# Tuning a minibinder against GrpE

The target was the nucleotide exchange factor GrpE from Acidaminococcus.

Target sequence: MSELEGAFIQVILESWRFAKGYSKLVEKLDLLERQKYRGRYDWYLRKLREQAERAGFVLKEYDEGTVYDPGMAVKALNADEFPEGTSLVVEQMVEPIILRTDGQLVKLGTILVRGKA

Starting binder: DAAEFARLLRRFGDSADDYFYAAVAFYSRWRRRNPDLPRMSRPDRRRAIEAVRRIIVDPLAARGLSSDRIAGILFFLDL

Folding the sequences together gives this model.
């Protein structure tokens, strides 16, 4: 991986993290304001994904509640907090999975998990 | 507590990314142990948040993580 390519990936990740932080602030707003700024958040992420794709990268995420399987291209930061054999689901994406447009894995994603209720 | 965060920091490693991951894992565990946080009075909630913030910030600063990177971590965690 080139130095420039690696720096671009870090820009993508920092931008994604900022957007997630922003979304948490949006959720504190009154209903009408919340809908407005959710729209801006959705627009920003769409633009980020578009530029990543132009550079040859796809950002992949799993929804909350997705059954966690070791074959998923993610590192579960808190999986060791649960008894062996516990059924786990995705609680939150911490970093997206980064793939090339042909599907080749570039960087593992990062998640938090929780026990299946 | 501070010993728990120190243990996570050792497990994840010494890079800035590792510090971020450790902070996320620690705060996730703290939130699970403090489920009543949203129902607390504003002063009690503020005190709890300030306490956990210091538990995260002080060890990261001591390890030389820049204030900018610490601020970014706190922003992601909504602290």
């Amino acid at each position: 991986m080139s130095e420039l390519e690696g720096a671009f990936i870090q820009v993508i990740l920092e931008s994604w993290r900022f957007a997630k932080g922003y979304s948490k602030l949006v959720e504190k707003l009154d209903l009408l304001e919340r809908q407005k700024y959710r729209g801006r958040y959705d627009w920003y992420l769409r633009k980020l994904r578009e530029q990543a794709e132009r550079a040859g990268f796809v950002l992949k995420e799993y929804d909350e509640g997705t059954v966690y399987d070791p074959g998923m291209a993610v590192k579960a930061l808190n999986a060791d907090e649960f008894p062996e054999g516990t059924s786990l689901v995705v609680e939150q994406m911490v970093e997206p999975i980064i793939l090339r447009t042909d599907g080749q894995l570039v960087k593992l994603g990062t998640i938090l998990v929780r026990g299946k209720a | 507590d501070a010993a728990e965060f120190a243990r996570l920091l050792r497990r994840f490693g010494d890079s800035a990314d590792d510090y971020f991951y450790a902070a996320v894992a620690f705060y996730s565990r703290w939130r699970r142990r403090n489920p009543d946080l949203p129902r607390m009075s504003r002063p009690d909630r503020r005190r709890a948040i300030e306490a956990v913030r210091r538990i995260i910030v002080d060890p990261l600063a001591a390890r030389g993580l820049s204030s900018d990177r610490i601020a970014g971590i706190l922003f992601f965690l909504d602290l």

All structures and binding outcomes here were computed, and none was tested experimentally.

## Round 1: R29->K + L77->W + D78->F

Binder R29 and D78 formed salt bridges with target E81 and K28, respectively, and binder L77 grazed target K24. With these changes made, the binder was predicted to bind worse. W77 packed against target K24 and Q92, but both bridges disappeared, which probably outweighed the added packing.

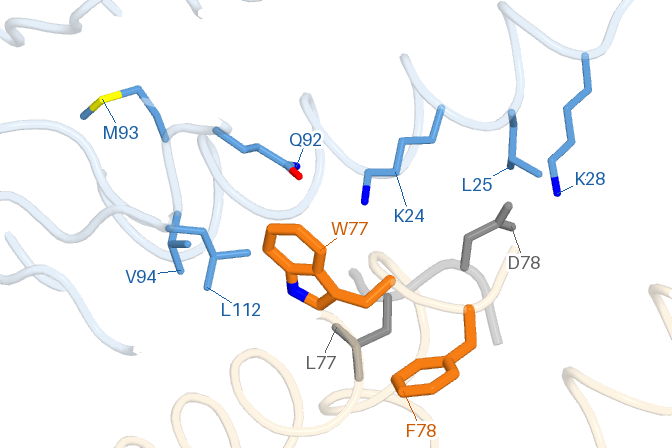
D78->F and L77->W near target K24, K28 and Q92, with old side chains gray, new ones orange and target residues blue. Here and below, any dashes link polar atoms that lie close in one sampled model; the discussion ignores those that don't recur across predictions.

## Round 2: A25->Y + R32->Y + F75->Y + F76->V

Binder A25 brushed target L77, and R32 paired with target E81. F75 rested on target F18, G21 and L25, and F76 on target R17, K20 and V94. Once the changes were applied, predicted binding went down sharply. Y25 and Y75 made hydrogen bonds, but Y32 lost the salt bridge and V76 kept only a backbone hydrogen bond. Valine was probably too short to replace the ring.

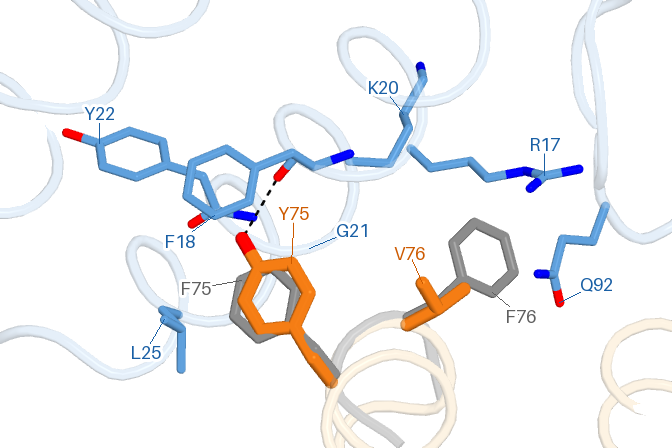
F75->Y and F76->V near target R17, F18, K20 and G21.

## Round 3: F20->Q + R29->Q + F76->L

Binder F20 and F76 both leaned on target R17 and V94, while R29 bridged to target E81. The computed call was much weaker binding than the parent sequence. Q20 and L76 hardly reached the target, and Q29 traded the bridge for a hydrogen bond. Flat rings may cover valine and the hydrocarbon stem of arginine better.

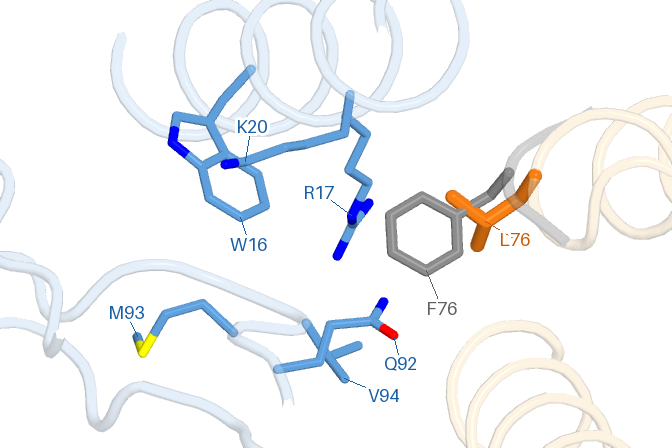
F76->L near target R17, K20 and V94.

## Round 4: V24->A + A25->V + M40->A

Binder V24 sat against target L77, V94 and L112, A25 made only glancing contacts, and M40 had no lasting partner. The prediction flagged this set as probably tighter, and it became the parent sequence.

A24 largely withdrew, while V25 settled against target L77, N78 and L112. Binder R11 gained a hydrogen bond to the target L77 backbone, and S28 one to target E91. Moving the bulk one position along helix 2 may have seated it better, although no change was tested alone.

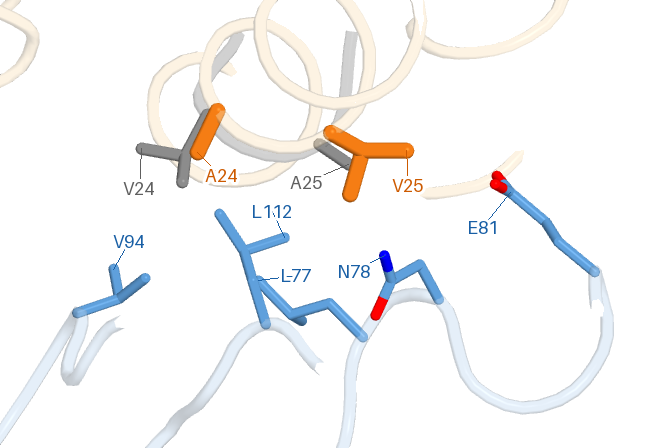
V24->A and A25->V near target L77, N78, V94 and L112.

## Round 5: Y21->K + A24->V + R69->E + D78->G

Binder Y21 lay across target L77, V94, E95 and T110, and D78 contacted target K24 and K28. Binder A24 and R69 only skimmed the surface. When these changes were tried, modeled binding held about steady, so the parent sequence stayed. K21 bridged to target E95, V24 regained packing, and the G78 backbone hydrogen-bonded to target K28. These gains may have offset the lost ring and aspartate bridge.

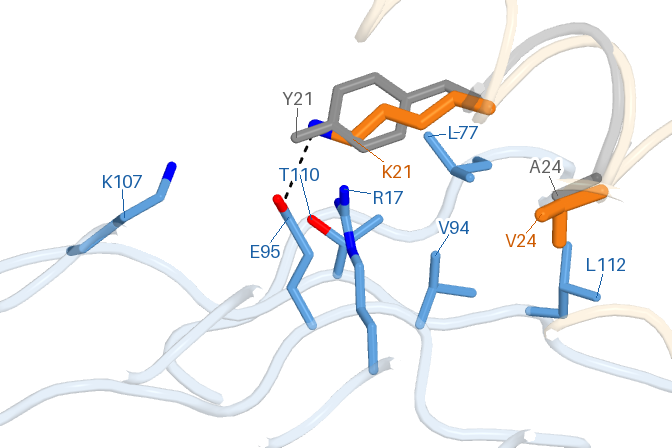
Y21->K and A24->V near target L77, V94, E95 and L112.

## Round 6: Y21->K + R39->S + D78->G

Binder Y21 hydrogen-bonded to target E95, D78 paired with target K28, and loop residue R39 had no regular contact. Compared with the parent sequence, this variant showed essentially no change in predicted affinity and was set aside. K21 and G78 engaged those same partners through a salt bridge and a backbone hydrogen bond, apparently an even trade.

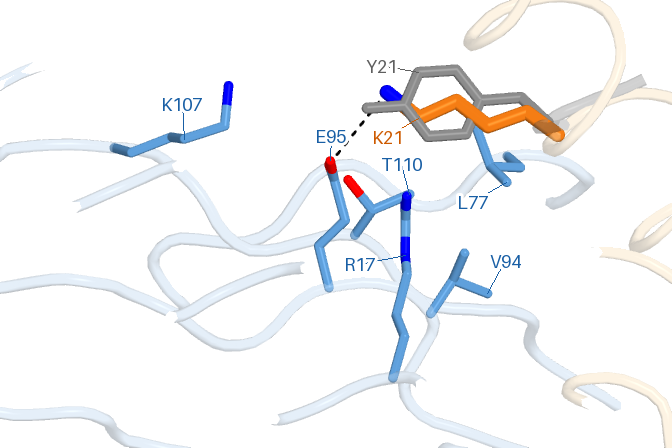
Y21->K near target L77, E95 and T110.

## Round 7: R11->A + F12->L + S28->W + F76->L

On binder helix 1, R11 bridged to target D80 and F12 covered target L77. S28 touched target E91 and L112, and F76 nestled among target W16, R17, K20 and V94. With these changes made, the binder was expected to bind far worse. It could not be placed reliably, so lost aromatic packing and crowding by tryptophan were only guesses at the cause.

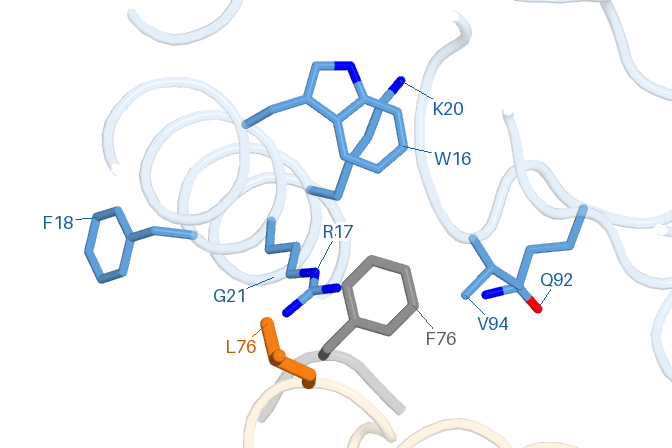
F76->L near target W16, R17, K20 and V94.

## Round 8: F20->L + R69->K + F76->R

Binder F20 and F76 shared target R17 and V94, and R69 grazed target E14. Applying the changes sent predicted binding far down. No trustworthy arrangement emerged, but an arginine at 76 would plausibly be repelled by target R17 and K20.

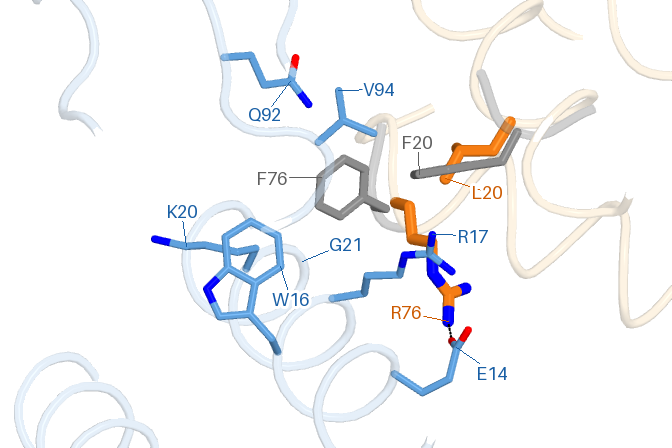
F76->R and F20->L near target R17, K20 and V94.

## Round 9: F12->L + F20->L + R31->Q + R69->F

Binder F12 touched target L77, F20 touched target R17 and V94, R31 bridged to target E91, and R69 was peripheral. The modeled verdict was greatly weakened binding. The placement was too uncertain to show new contacts, though giving up both rings and a charge pair may have removed too much support.

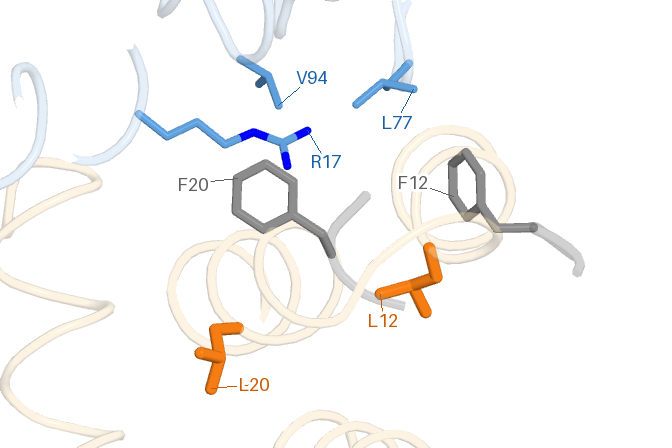
F20->L and F12->L near target R17, L77 and V94, with the variant laid onto the parent's pose.

## Round 10: R11->E + L77->K + D78->G

Binder R11 and D78 paired with target D80 and K28, and binder L77 brushed target K24. The prediction flagged this set as probably much looser. K77 hydrogen-bonded to target Q92, but E11 disengaged and binder R31 lost its bridge. Since D78->G had been tolerated before, an acid near target D80 was a likelier culprit, though K77 could have contributed.

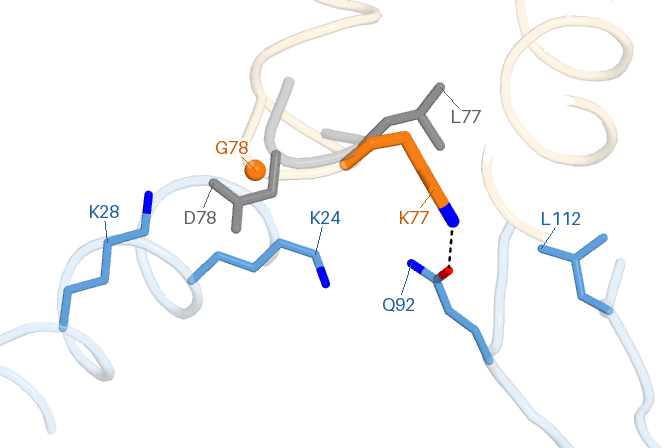
D78->G and L77->K near target K24, K28 and Q92.

## Round 11: A40->M + I49->L + D78->G

Of these binder residues, only D78 consistently touched the target, at K24 and K28. When the set was tried, computed binding stayed about level, and it was not kept. The G78 backbone hydrogen-bonded to target K28, suggesting that the aspartate was dispensable.

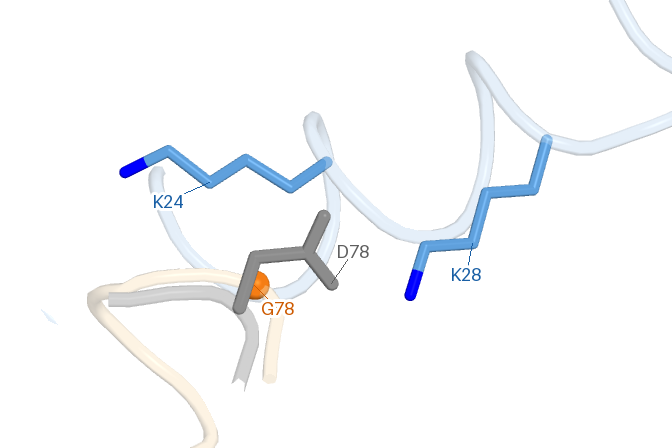
D78->G near target K24 and K28.

## Round 12: R7->A + Y21->K + R33->E + D78->G

Binder R7 and R33 had no stable target partners, while Y21 hydrogen-bonded to target E95 and D78 bridged to target K28. Compared with the parent sequence, this variant showed a gain in predicted affinity, and all four changes were carried forward.

K21 paired with target E95, G78 bonded to target K28, and R32 packed against target F82. Round 6 had those contacts too, so they did not explain the gain. Lowering the binder's positive charge at 7 and 33 may have helped.

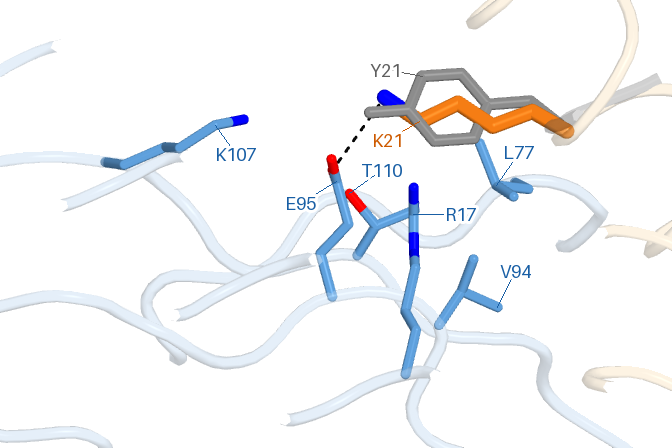
Y21->K near target L77, V94, E95 and T110.

## Round 13: D17->V + F20->Y + V25->P

Binder D17 sat near the like-charged target E95, F20 on target R17 and V94, and V25 on target L77, N78 and L112. With these changes made, the binder was predicted to bind far worse. No dependable complex resulted. Proline lacks a backbone NH and may have disrupted helix 2.

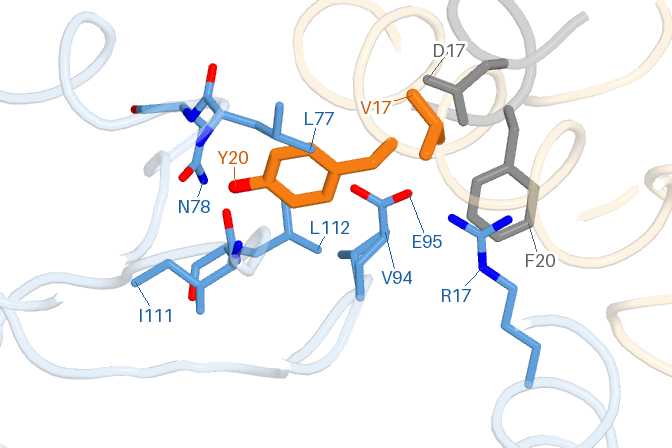
F20->Y and D17->V near target R17, V94 and E95, with the variant laid onto the parent's pose.

## Round 14: R11->E + F12->Y + D17->E + F76->H

Binder R11 and F12 held target D80 and L77, D17 neighbored target E95, and F76 lay among target W16, R17, K20 and V94. With the changes applied, expected binding fell steeply. E17 bridged to target R17, but E11 lost contact, Y12 nearly did, and H76 retained packing only with target R17. The new bridge probably could not repay those losses.

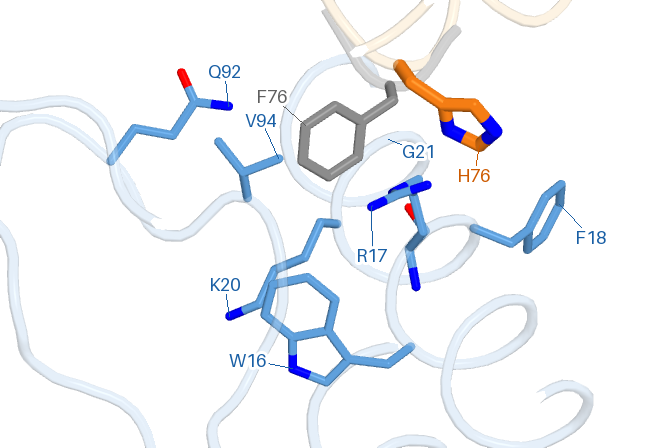
F76->H near target W16, R17, K20 and V94.

## Round 15: R11->Y + F76->W + L77->Y

Binder R11 paired with target D80, F76 fitted between the target's helix and V94, and binder L77 skimmed target K24. The computed call was much weaker binding. The new contacts could not be trusted, but the larger neighboring rings may not have fitted, and tyrosine could not replace the arginine's charge.

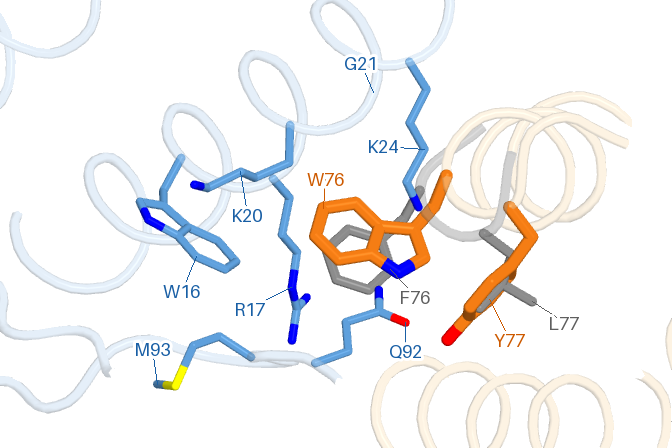
F76->W and L77->Y near target W16, K20, K24 and Q92.

## Round 16: F20->V + K21->D + V25->A + F75->W

Binder F20 touched target R17 and V94, and K21 bridged to target E95. V25 met target L77, N78 and L112, and F75 met target F18, G21 and Y22. The prediction flagged this set as probably looser. W75 kept its packing, but V20 lost target V94, A25 made little contact, and D21 faced target E95. Thinner packing and charge repulsion were the likely costs.

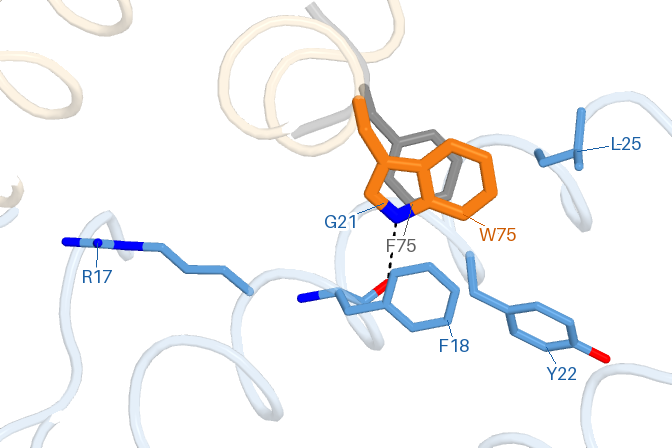
F75->W near target F18, G21 and Y22.

## Round 17: V25->F + R31->E + F76->Y

Binder V25 rested on target L77, N78 and L112, R31 paired with target E91, and F76 contacted target W16, R17, K20 and V94. When these changes were tried, modeled binding dropped heavily. F25 lost target L112, E31 put an acid beside target E91, and Y76 shifted its contacts to target E14, R17 and F18. Repulsion and displaced packing probably both mattered.

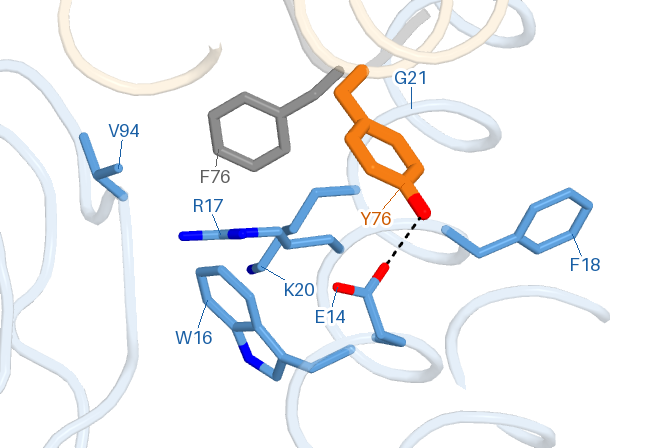
F76->Y near target E14, R17, F18 and V94.

## Round 18: R11->Q + F20->W + K21->V + R31->K

Binder R11, K21 and R31 bridged to target D80, E95 and E91, respectively, and F20 covered target R17 and V94. Compared with the parent sequence, this variant showed a large loss of predicted affinity. W20 kept its packing and reached target E95, but those salt bridges all vanished, which probably drove the loss.

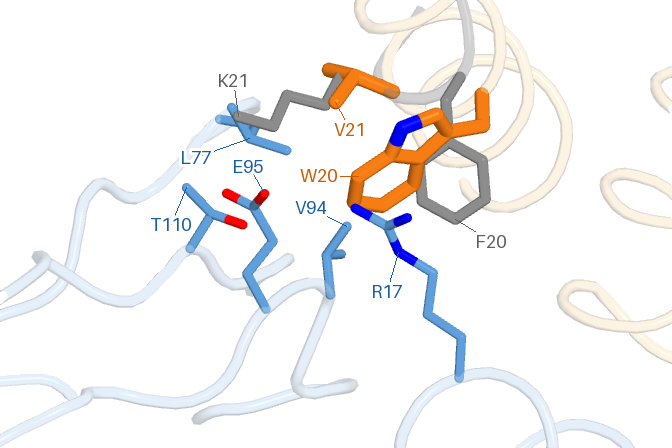
K21->V and F20->W near target R17, L77, V94 and E95.

## What GrpE wants from a binder

The best design came from round 12 and was predicted to bind far better than the start. It carried R7->A + Y21->K + V24->A + A25->V + R33->E + M40->A + D78->G.

Final binder: DAAEFAALLRRFGDSADDYFKAAAVFYSRWRRENPDLPRASRPDRRRAIEAVRRIIVDPLAARGLSSDRIAGILFFLGL

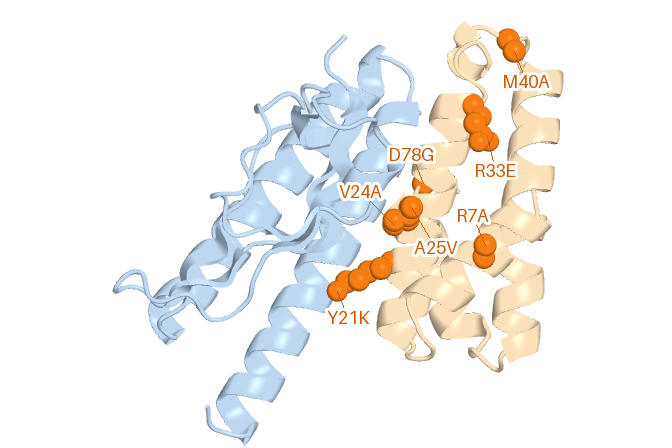
The final complex, with the target pale blue, the binder pale orange and side chains that differ from the start as orange spheres.

The predictions favored phenylalanine at binder 20 and 76 around target R17 and V94, at 12 against target L77, and at 75 over target F18 and G21. They also favored a compact valine at 25, against target L77 and L112.

Around that packing, they favored positive side chains facing the target's acids: binder R11 to D80, K21 to E95, R31 to E91, and R29 and R32 to E81. Tyrosine also served at binder 21, and 78 accepted aspartate or glycine.

The predictions argued against acids at binder 11, 21 or 31, proline or large rings at 25, and replacing F20 or F76, even with another aromatic. Because changes always came in groups, each single-position preference remained an inference.